# Reading a nanobody interface on the UPF0146 protein C449_04086

Target, UPF0146 protein C449_04086 from Halobacteriales (possibly one domain of it): MNPLTRALAVRLADFDRLVEVGVGARTGLAGALADTGAAVTATDIRSRSVPDGVAFVCDDVTDPALETYTDADAIYARNLPPELHRPARDLARKVDAAFLFTTLGGEFPTVPTATETLPGGTLFRATDRGSVGSGRGGDTRAPDRRVTHGDAGRRGG

Starting binder, a 126-residue nanobody: EVQLLESGGGLVQAGDSLRLSCAASGRTFDSGNMGWFRQAPGKEREFVAAIGRILLITYYADSVKGRFTISRDNAKNTVYLQMNSLKPEDTAIYYCAAKDRYSQSNRYRPEGYGYWGQGTQVTVSS

Predicted complex (target, then binder):
Amino acid sequence: MNPLTRALAVRLADFDRLVEVGVGARTGLAGALADTGAAVTATDIRSRSVPDGVAFVCDDVTDPALETYTDADAIYARNLPPELHRPARDLARKVDAAFLFTTLGGEFPTVPTATETLPGGTLFRATDRGSVGSGRGGDTRAPDRRVTHGDAGRRGG
Amino acid sequence: EVQLLESGGGLVQAGDSLRLSCAASGRTFDSGNMGWFRQAPGKEREFVAAIGRILLITYYADSVKGRFTISRDNAKNTVYLQMNSLKPEDTAIYYCAAKDRYSQSNRYRPEGYGYWGQGTQVTVSS
């Protein structure tokens, strides 16, 4: 598991129910999160094979079937294209989920975010959805106070 | 197929420590979250702690955080629960469980676990 994927898994591991948007062919993060015991759904506009323990739903984040997301604590995406930042943020707002993503090749967020520096990259967390009411099941919300700067959250290209 | 066997329970005094072990056996114990749950008389089974297999990330109920430590040894297929500063309220049957990898329930819910041990009694007297 490469350092960025490991760091993302650790950072997202406090969420109980996660949906990955645009999983593509790289399903390792979803698999690692499922291994922590989280409920993980992966989505893509194309059919994809996913690891055991991960559910897959074919869906378009720009015209989402909301039932896939209504119980999510977090919606996340890797290498999210800029044109999808706002649709994904709007989806997360509608279902009251945290929204976190990485970008490709120096691309900047097109929605308000806090930056979190991780080993091997930068994670952006949408701030206009600052609800922390979703959390670990059984006790409360995710208490993570990660604050981050400056690192490129992409392949470093 | 997968069998879980807890050990290490007993009668202790408030403030004492115990270490529970859960030995997993069977053909395929190749992934997933392991957890400890407990059930006091007249109460529902409740979450205590969980640990992932690969990254070893740990999760705890608020009532035990800071006092209990879950760990695992993948080479021995064994999960441990170190219980320090025990209180009478910790008295329960403690169950080891392994998450069902096809379940959509999360690590905190008993419904997400497909394999359970028979339980080991922990009794804490004042």
């Amino acid at each position: 598991m490469n350092p960025l994927t490991r760091a993302l898994a650790v950072r997202l591991a406090d969420f109980d129910r996660l949906v990955e948007v645009g999983v593509g062919a790289r399903t390792g993060l979803a698999g690692a999160l499922a291994d922590t015991g989280a409920a993980v759904t992966a989505t893509d506009i194309r059919s994809r094979s996913v690891p055991d323990g991960v559910a897959f739903v074919c869906d378009d984040v720009t015209d989402p079937a909301l039932e896939t997301y209504t119980d999510a604590d977090a919606i996340y995406a890797r290498n999210l294209p800029p044109e999808l930042h706002r649709p994904a943020r709007d989806l997360a707002r509608k279902v009251d989920a945290a929204f976190l993503f990485t970008t490709l090749g120096g691309e900047f967020p097109t929605v308000p975010t806090a930056t979190e520096t991780l080993p091997g990259g930068t994670l952006f967390r949408a701030t206009d959805r600052g609800s922390v009411g979703s959390g670990r099941g059984g006790d409360t919300r995710a208490p993570d106070r990660r604050v981050t700067h400056g690192d490129a959250g992409r392949r470093g290209g | 197929e997968v069998q879980l066997l807890e050990s290490g329970g007993g009668l202790v005094q408030a403030g004492d420590s115990l270490r529970l072990s859960c030995a997993a056996s069977g053909r395929t114990f190749d992934s997933g979250n392991m957890g400890w749950f407990r059930q006091a008389p007249g109460k529902e089974r409740e979450f205590v702690a969980a640990i992932g297999r690969i990254l070893l990330i740990t999760y705890y109920a608020d009532s035990v955080k800071g006092r209990f430590t879950i760990s695992r040894d993948n080479a021995k297929n064994t999960v441990y629960l170190q219980m320090n500063s025990l209180k009478p309220e910790d008295t329960a049957i403690y169950y080891c469980a392994a998450k069902d990898r096809y379940s959509q329930s999360n690590r905190y819910r008993p419904e997400g676990y497909g394999y359970w041990g028979q339980g080991t009694q922990v009794t804490v007297s004042s």

The site included two helical stretches of the target, around Ala13 and Asp35, and the loops following them. The nanobody's CDR2 lay against the helices, CDR1 touched target Thr36 and Gly37, and CDR3 reached target Asp16 and Asp52. Numbering is sequential along each chain, and residues belong to the binder unless assigned to the target.

Every structure and outcome here was computed, and none was measured in a laboratory. Each variant was compared with the parent sequence, meaning the best design up to that point.

## The loops around target Thr36 and Gly37

The first variant was N33A/L55I/K99M/R107E. Asn33 had rested on target Thr36 and Gly37, Leu55 on target Arg6, and Lys99 on target Gly37. Arg107 had formed a salt bridge with target Asp16 and hydrogen bonds to target Ala13, Phe15, Thr36 and Gly37. Predicted affinity decreased sharply, and the binder could no longer be placed reliably. Putting a negative charge beside target Asp16 was a plausible cause, though no single substitution could be blamed.

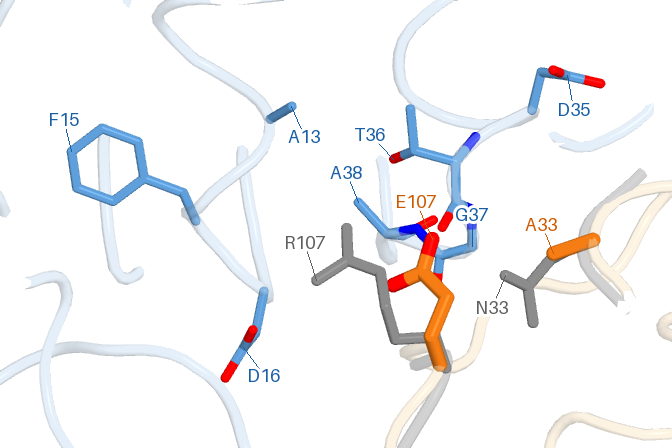
R107E and N33A, overlaid on the earlier pose near target Ala13, Asp16, Thr36 and Gly37, with old side chains gray, new ones orange and target residues blue. Dashes in these pictures mark polar contacts in a single prediction; only those that persist from model to model count as bonds in the text.

N33L changed only the asparagine lying on target Thr36 and Gly37. This variant was predicted to bind more tightly and became the parent sequence. Leucine covered the same residues, while Lys99 gained a hydrogen bond to the backbone of target Gly37 and Leu55 reached target Met1. Arg101 and Arg107 gave up backbone hydrogen bonds. A threonine methyl group and a glycine offer a small, fairly nonpolar surface, which probably suited leucine better than an amide.

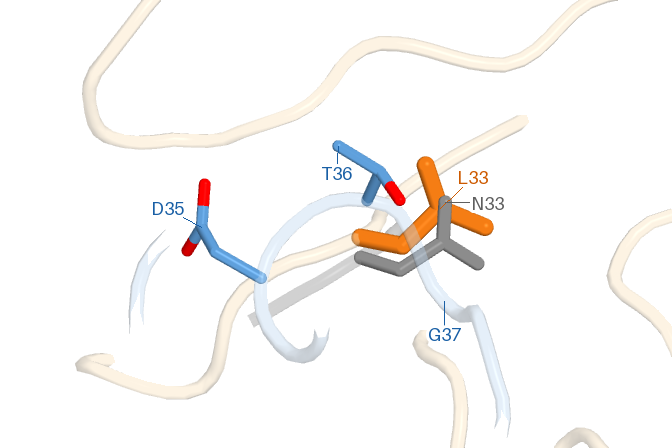
N33L beside target Asp35, Thr36 and Gly37.

Next door, G32I placed a branched side chain where glycine had only grazed target Asp35. Predicted affinity fell steeply. Isoleucine found no lasting partner, the binder moved, and Gln104 lost a hydrogen bond to target Arg17. The loop may have needed glycine's small size or backbone freedom.

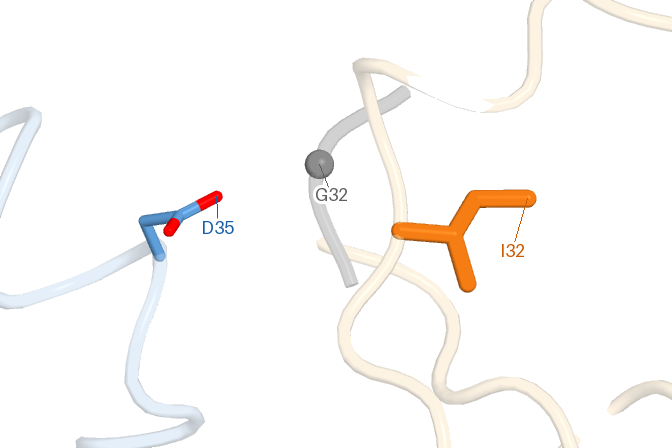
G32I near target Asp35.

S105E added a negative charge in CDR3, where serine had made marginal contact with target Gly37. Predicted affinity was essentially unchanged, and the parent sequence was retained. Glutamate remained just as peripheral, so its charge presumably pointed into solvent.

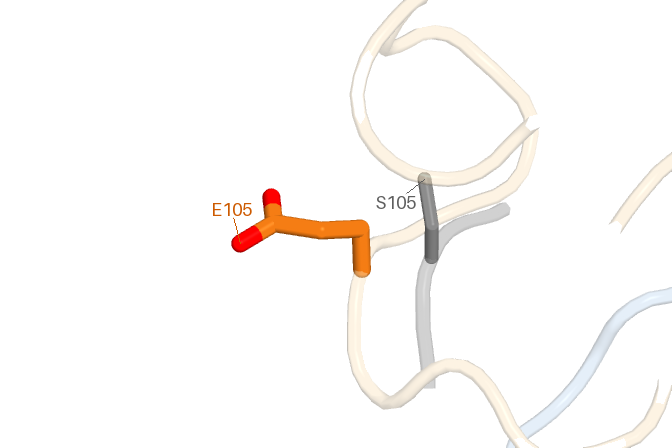
S105E, with no target residue close enough to be drawn.

K99Y replaced the lysine that lay against target Gly37 and hydrogen-bonded to its backbone. The variant was predicted to bind much more weakly. Tyrosine preserved both interactions, but the pose shifted: Leu33 left target Gly37, Leu55 left target Met1, and Gln104 lost a backbone hydrogen bond to target Arg17. The rigid ring apparently made room at its neighbours' expense, a reminder to look beyond the substituted residue.

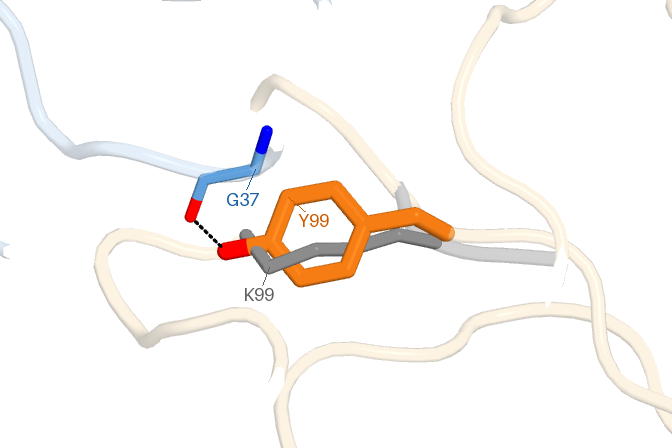
K99Y at target Gly37, with the old binder overlaid on the new pose.

## CDR2 along the target helices

L55M lengthened the side chain that sat against target Met1 and Arg6. Predicted affinity decreased. Methionine kept both partners and added target Ala9, with a shift in pose. The contacts did not explain the decline, although ordering a more flexible side chain may have carried a cost.

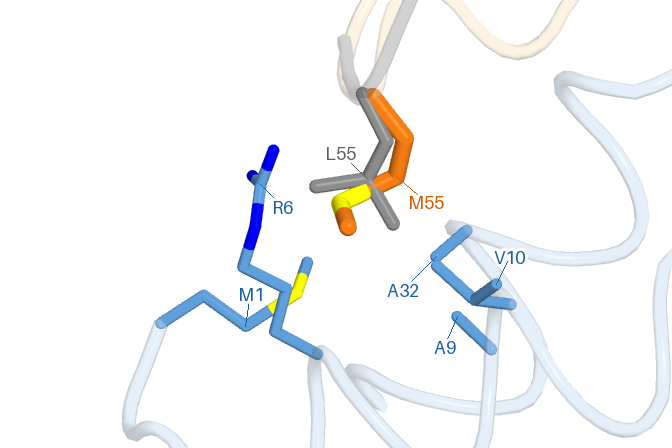
L55M among target Met1, Arg6, Ala9, Val10 and Ala32, with the old binder overlaid on the new pose.

I54L moved the branch point of a residue that leaned on target Asp35 and bonded to it through the backbone. Predicted affinity increased, so I54L joined N33L in the parent sequence. Leucine made the same contacts in a shifted pose, leaving the gain without a clear explanation. Branching farther from the backbone may have let the loop settle more comfortably against the helix.

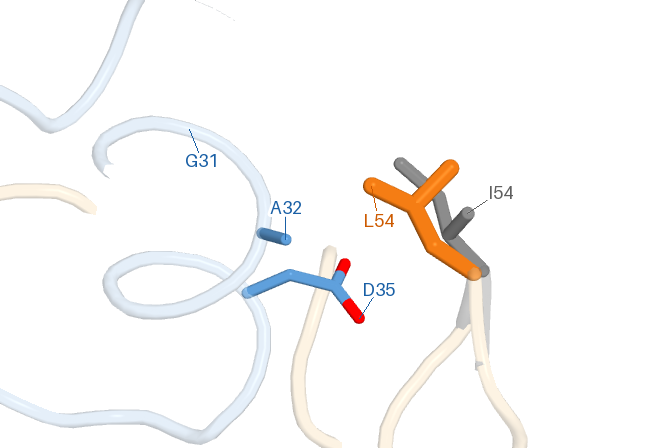
I54L near target Gly31, Ala32 and Asp35, with the old binder overlaid on the new pose.

## CDR3 and its neighbouring loops

K99R kept the positive charge of the lysine bonded to target Gly37 but enlarged its tip. A large decrease in predicted affinity followed. Arginine bonded to the backbone of target Ala34 instead, and as the binder moved, Tyr102 parted from target Gly53 and Asn106 from target Asp16. Together with K99Y, this suggested that the position depended on lysine's slender shape and that charge alone was insufficient.

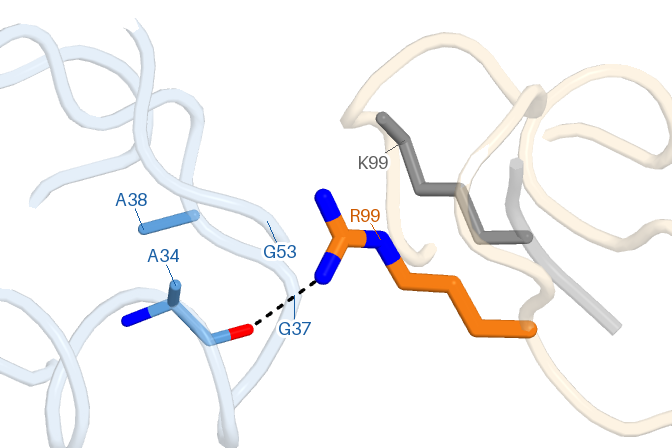
K99R among target Ala34, Gly37, Ala38 and Gly53.

G32K/L33Q/T58Q/R101H spanned all three loops. Gly32 had skimmed target Asp35, Leu33 had covered target Thr36 and Gly37, Thr58 had no regular partner, and Arg101 had formed a salt bridge with target Asp52. The combination was predicted to bind far more weakly. Gln33 kept leucine's partners, while Lys32 and Gln58 made no lasting contact. His101 touched target Asp52 without the salt bridge, and Lys99 and Tyr102 lost hydrogen bonds. Losing Gly32 and returning an amide to position 33 both looked unfavorable from earlier variants, but their effects could not be separated here.

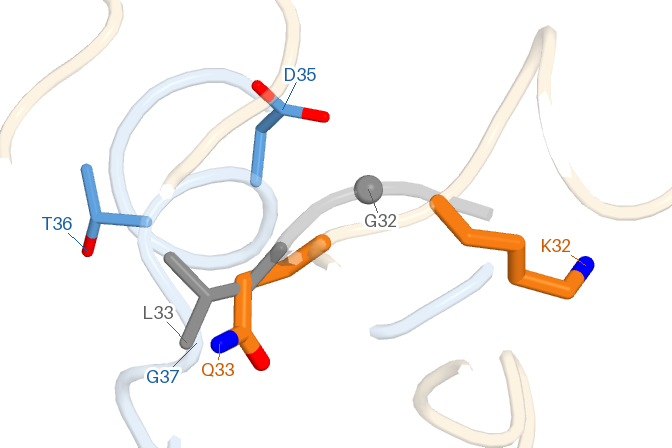
L33Q and G32K beside target Asp35, Thr36 and Gly37.

In L33T/G52R/I57L/Y108L, the replaced residues were Leu33 on target Thr36 and Gly37, Ile57 on target Val10 and Ala13, and Gly52 and Tyr108, which brushed target Asp35 and Asp16 respectively. Predicted affinity dropped greatly, and no dependable pose emerged. Arginine may have been too large for the space at position 52, although altered packing at 33 or 57 could also have contributed.

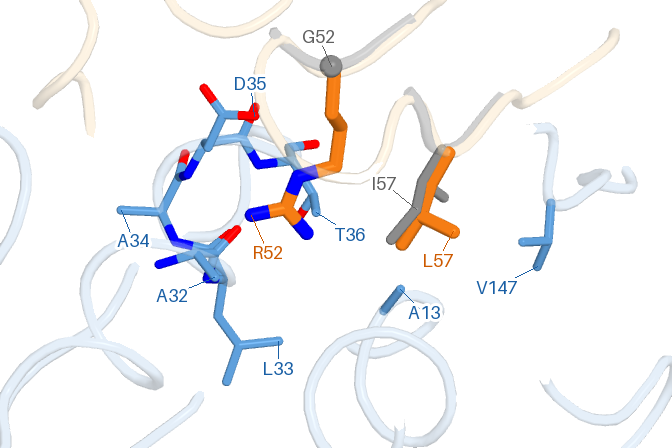
I57L and G52R, overlaid on the earlier pose near target Ala13, Asp35 and Thr36.

G52A/I57V/N106S/R107T also altered Gly52 beside target Asp35 and Ile57 on target Val10 and Ala13. In CDR3 it replaced Asn106, which touched target Asp16, and Arg107, with its salt bridge and hydrogen bonds. This variant was predicted to bind much more weakly, with no trustworthy placement on the target. Threonine has neither arginine's reach nor its charge, making R107T a likely contributor among the four substitutions.

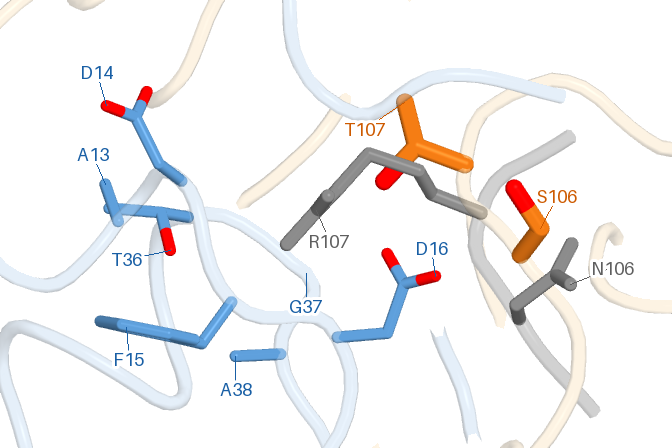
R107T and N106S near target Ala13, Phe15, Asp16, Thr36 and Gly37.

Y108V removed an aromatic ring that only lightly touched target Asp16. Predicted affinity stayed about level, and the substitution was not carried forward. Valine made no persistent contact, the pose shifted, and Arg101 lost its salt bridge with target Asp52. Neither the ring nor that bridge seemed to contribute much in this parent sequence.

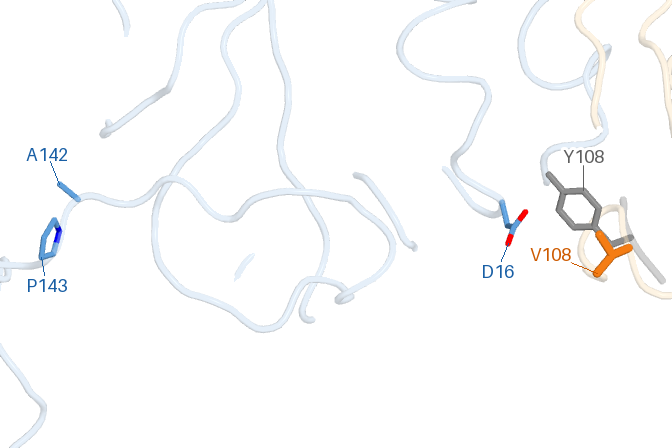
Y108V near target Asp16, Ala142 and Pro143.

## In and around the CDR2 loop

I51P introduced proline at the base of CDR2, where isoleucine had no stable contact with the target. Predicted affinity decreased drastically, and the model could not settle on a pose. Position 51 usually lies in a nanobody strand with its side chain facing inward, so proline probably disturbed the loop's support.

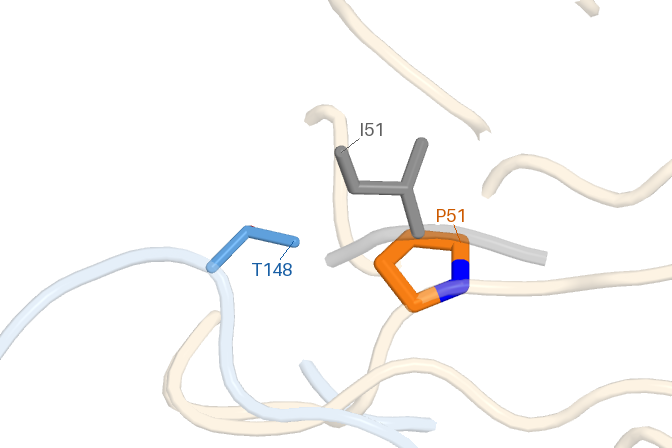
I51P, overlaid on the earlier pose near target Thr148.

L56P put proline farther along the loop, again at a residue without a regular target partner. The variant was predicted to bind more weakly. Proline made no lasting contact either, yet the pose moved. Its constrained backbone may have repositioned Leu55 and Ile57 on either side.

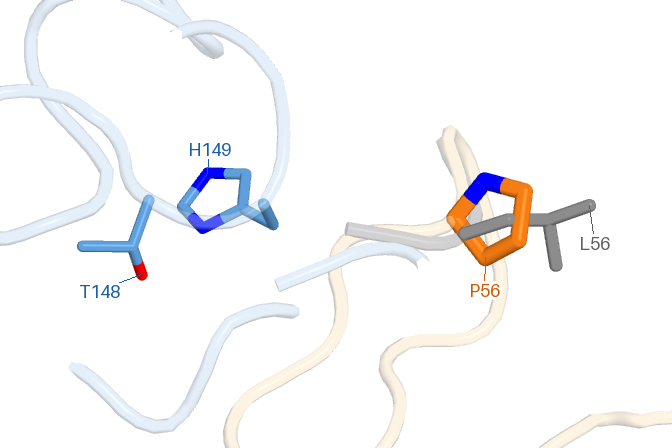
L56P near target Thr148 and His149.

G52S/R53Y/S103A/N106P changed both CDR2 and CDR3. Gly52 had grazed target Asp35, and the backbone of Arg53 had hydrogen-bonded to it. Ser103 had barely reached target Ala39, while Asn106 had rested on target Asp16. Predicted affinity increased, and all four substitutions were kept. Ser52 now fitted against target Asp35 and Thr36, and Tyr53 preserved the backbone bond, while Ala103 and Pro106 made only faint contact. In the shifted pose, Arg107 lay against target Thr36, Tyr108 met target Val147, and Arg101 lost its salt bridge. Serine may have filled a small gap and proline may have stiffened CDR3, but neither was tested alone.

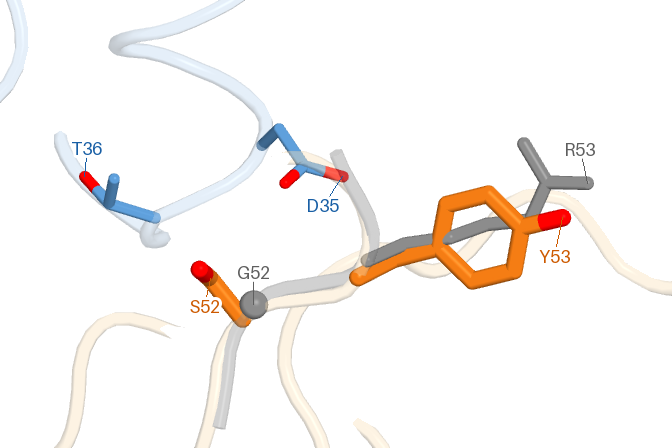
G52S and R53Y beside target Asp35 and Thr36.

## The assembled interface

The best design overall carried N33L/G52S/R53Y/I54L/S103A/N106P. It was predicted to bind far more tightly than the starting nanobody, with a confidently modelled interface.

Final sequence: EVQLLESGGGLVQAGDSLRLSCAASGRTFDSGLMGWFRQAPGKEREFVAAISYLLLITYYADSVKGRFTISRDNAKNTVYLQMNSLKPEDTAIYYCAAKDRYAQSPRYRPEGYGYWGQGTQVTVSS

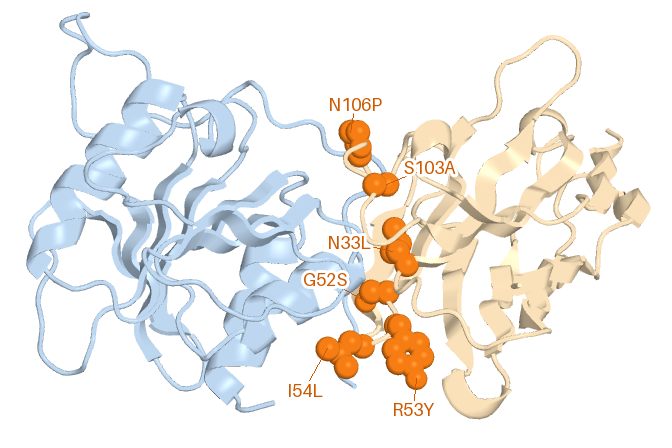
The whole final complex, with the target pale blue, the binder pale orange, and side chains that differ from the start as orange spheres.

## What the target wants from a binder

The predictions favored close coverage of target Asp35, Thr36 and Gly37. Leucine suited positions 33 and 54, and lysine at 99 supplied a slim hydrogen-bond donor for the target backbone. Positions 53 and 54 bonded to target Asp35 through their own backbones, with a small serine at 52 accepted as part of a combination. Nonpolar Leu55 and Ile57 covered the target's first helix, beside a hydrogen bond from Tyr59 to target Ala13.

The models also favored keeping Arg107, whose long, positive side chain linked target Asp16 with nearby backbone oxygens, though it was only ever replaced alongside other residues. Tyr102 on target Gly53, Gln104 at target Arg17, Tyr108 on target Val147 and His149, and a salt bridge from framework Lys65 to target Asp151 completed the rim.

The predictions disfavored bulk at 32, tyrosine or arginine at 99, methionine at 55, and proline at 51 or 56. Positions 105 and 108 tolerated the substitutions tried, and the salt bridge to target Asp52 appeared dispensable. Overall, the predictions favored side chains that fitted snugly while preserving the shape of the loops.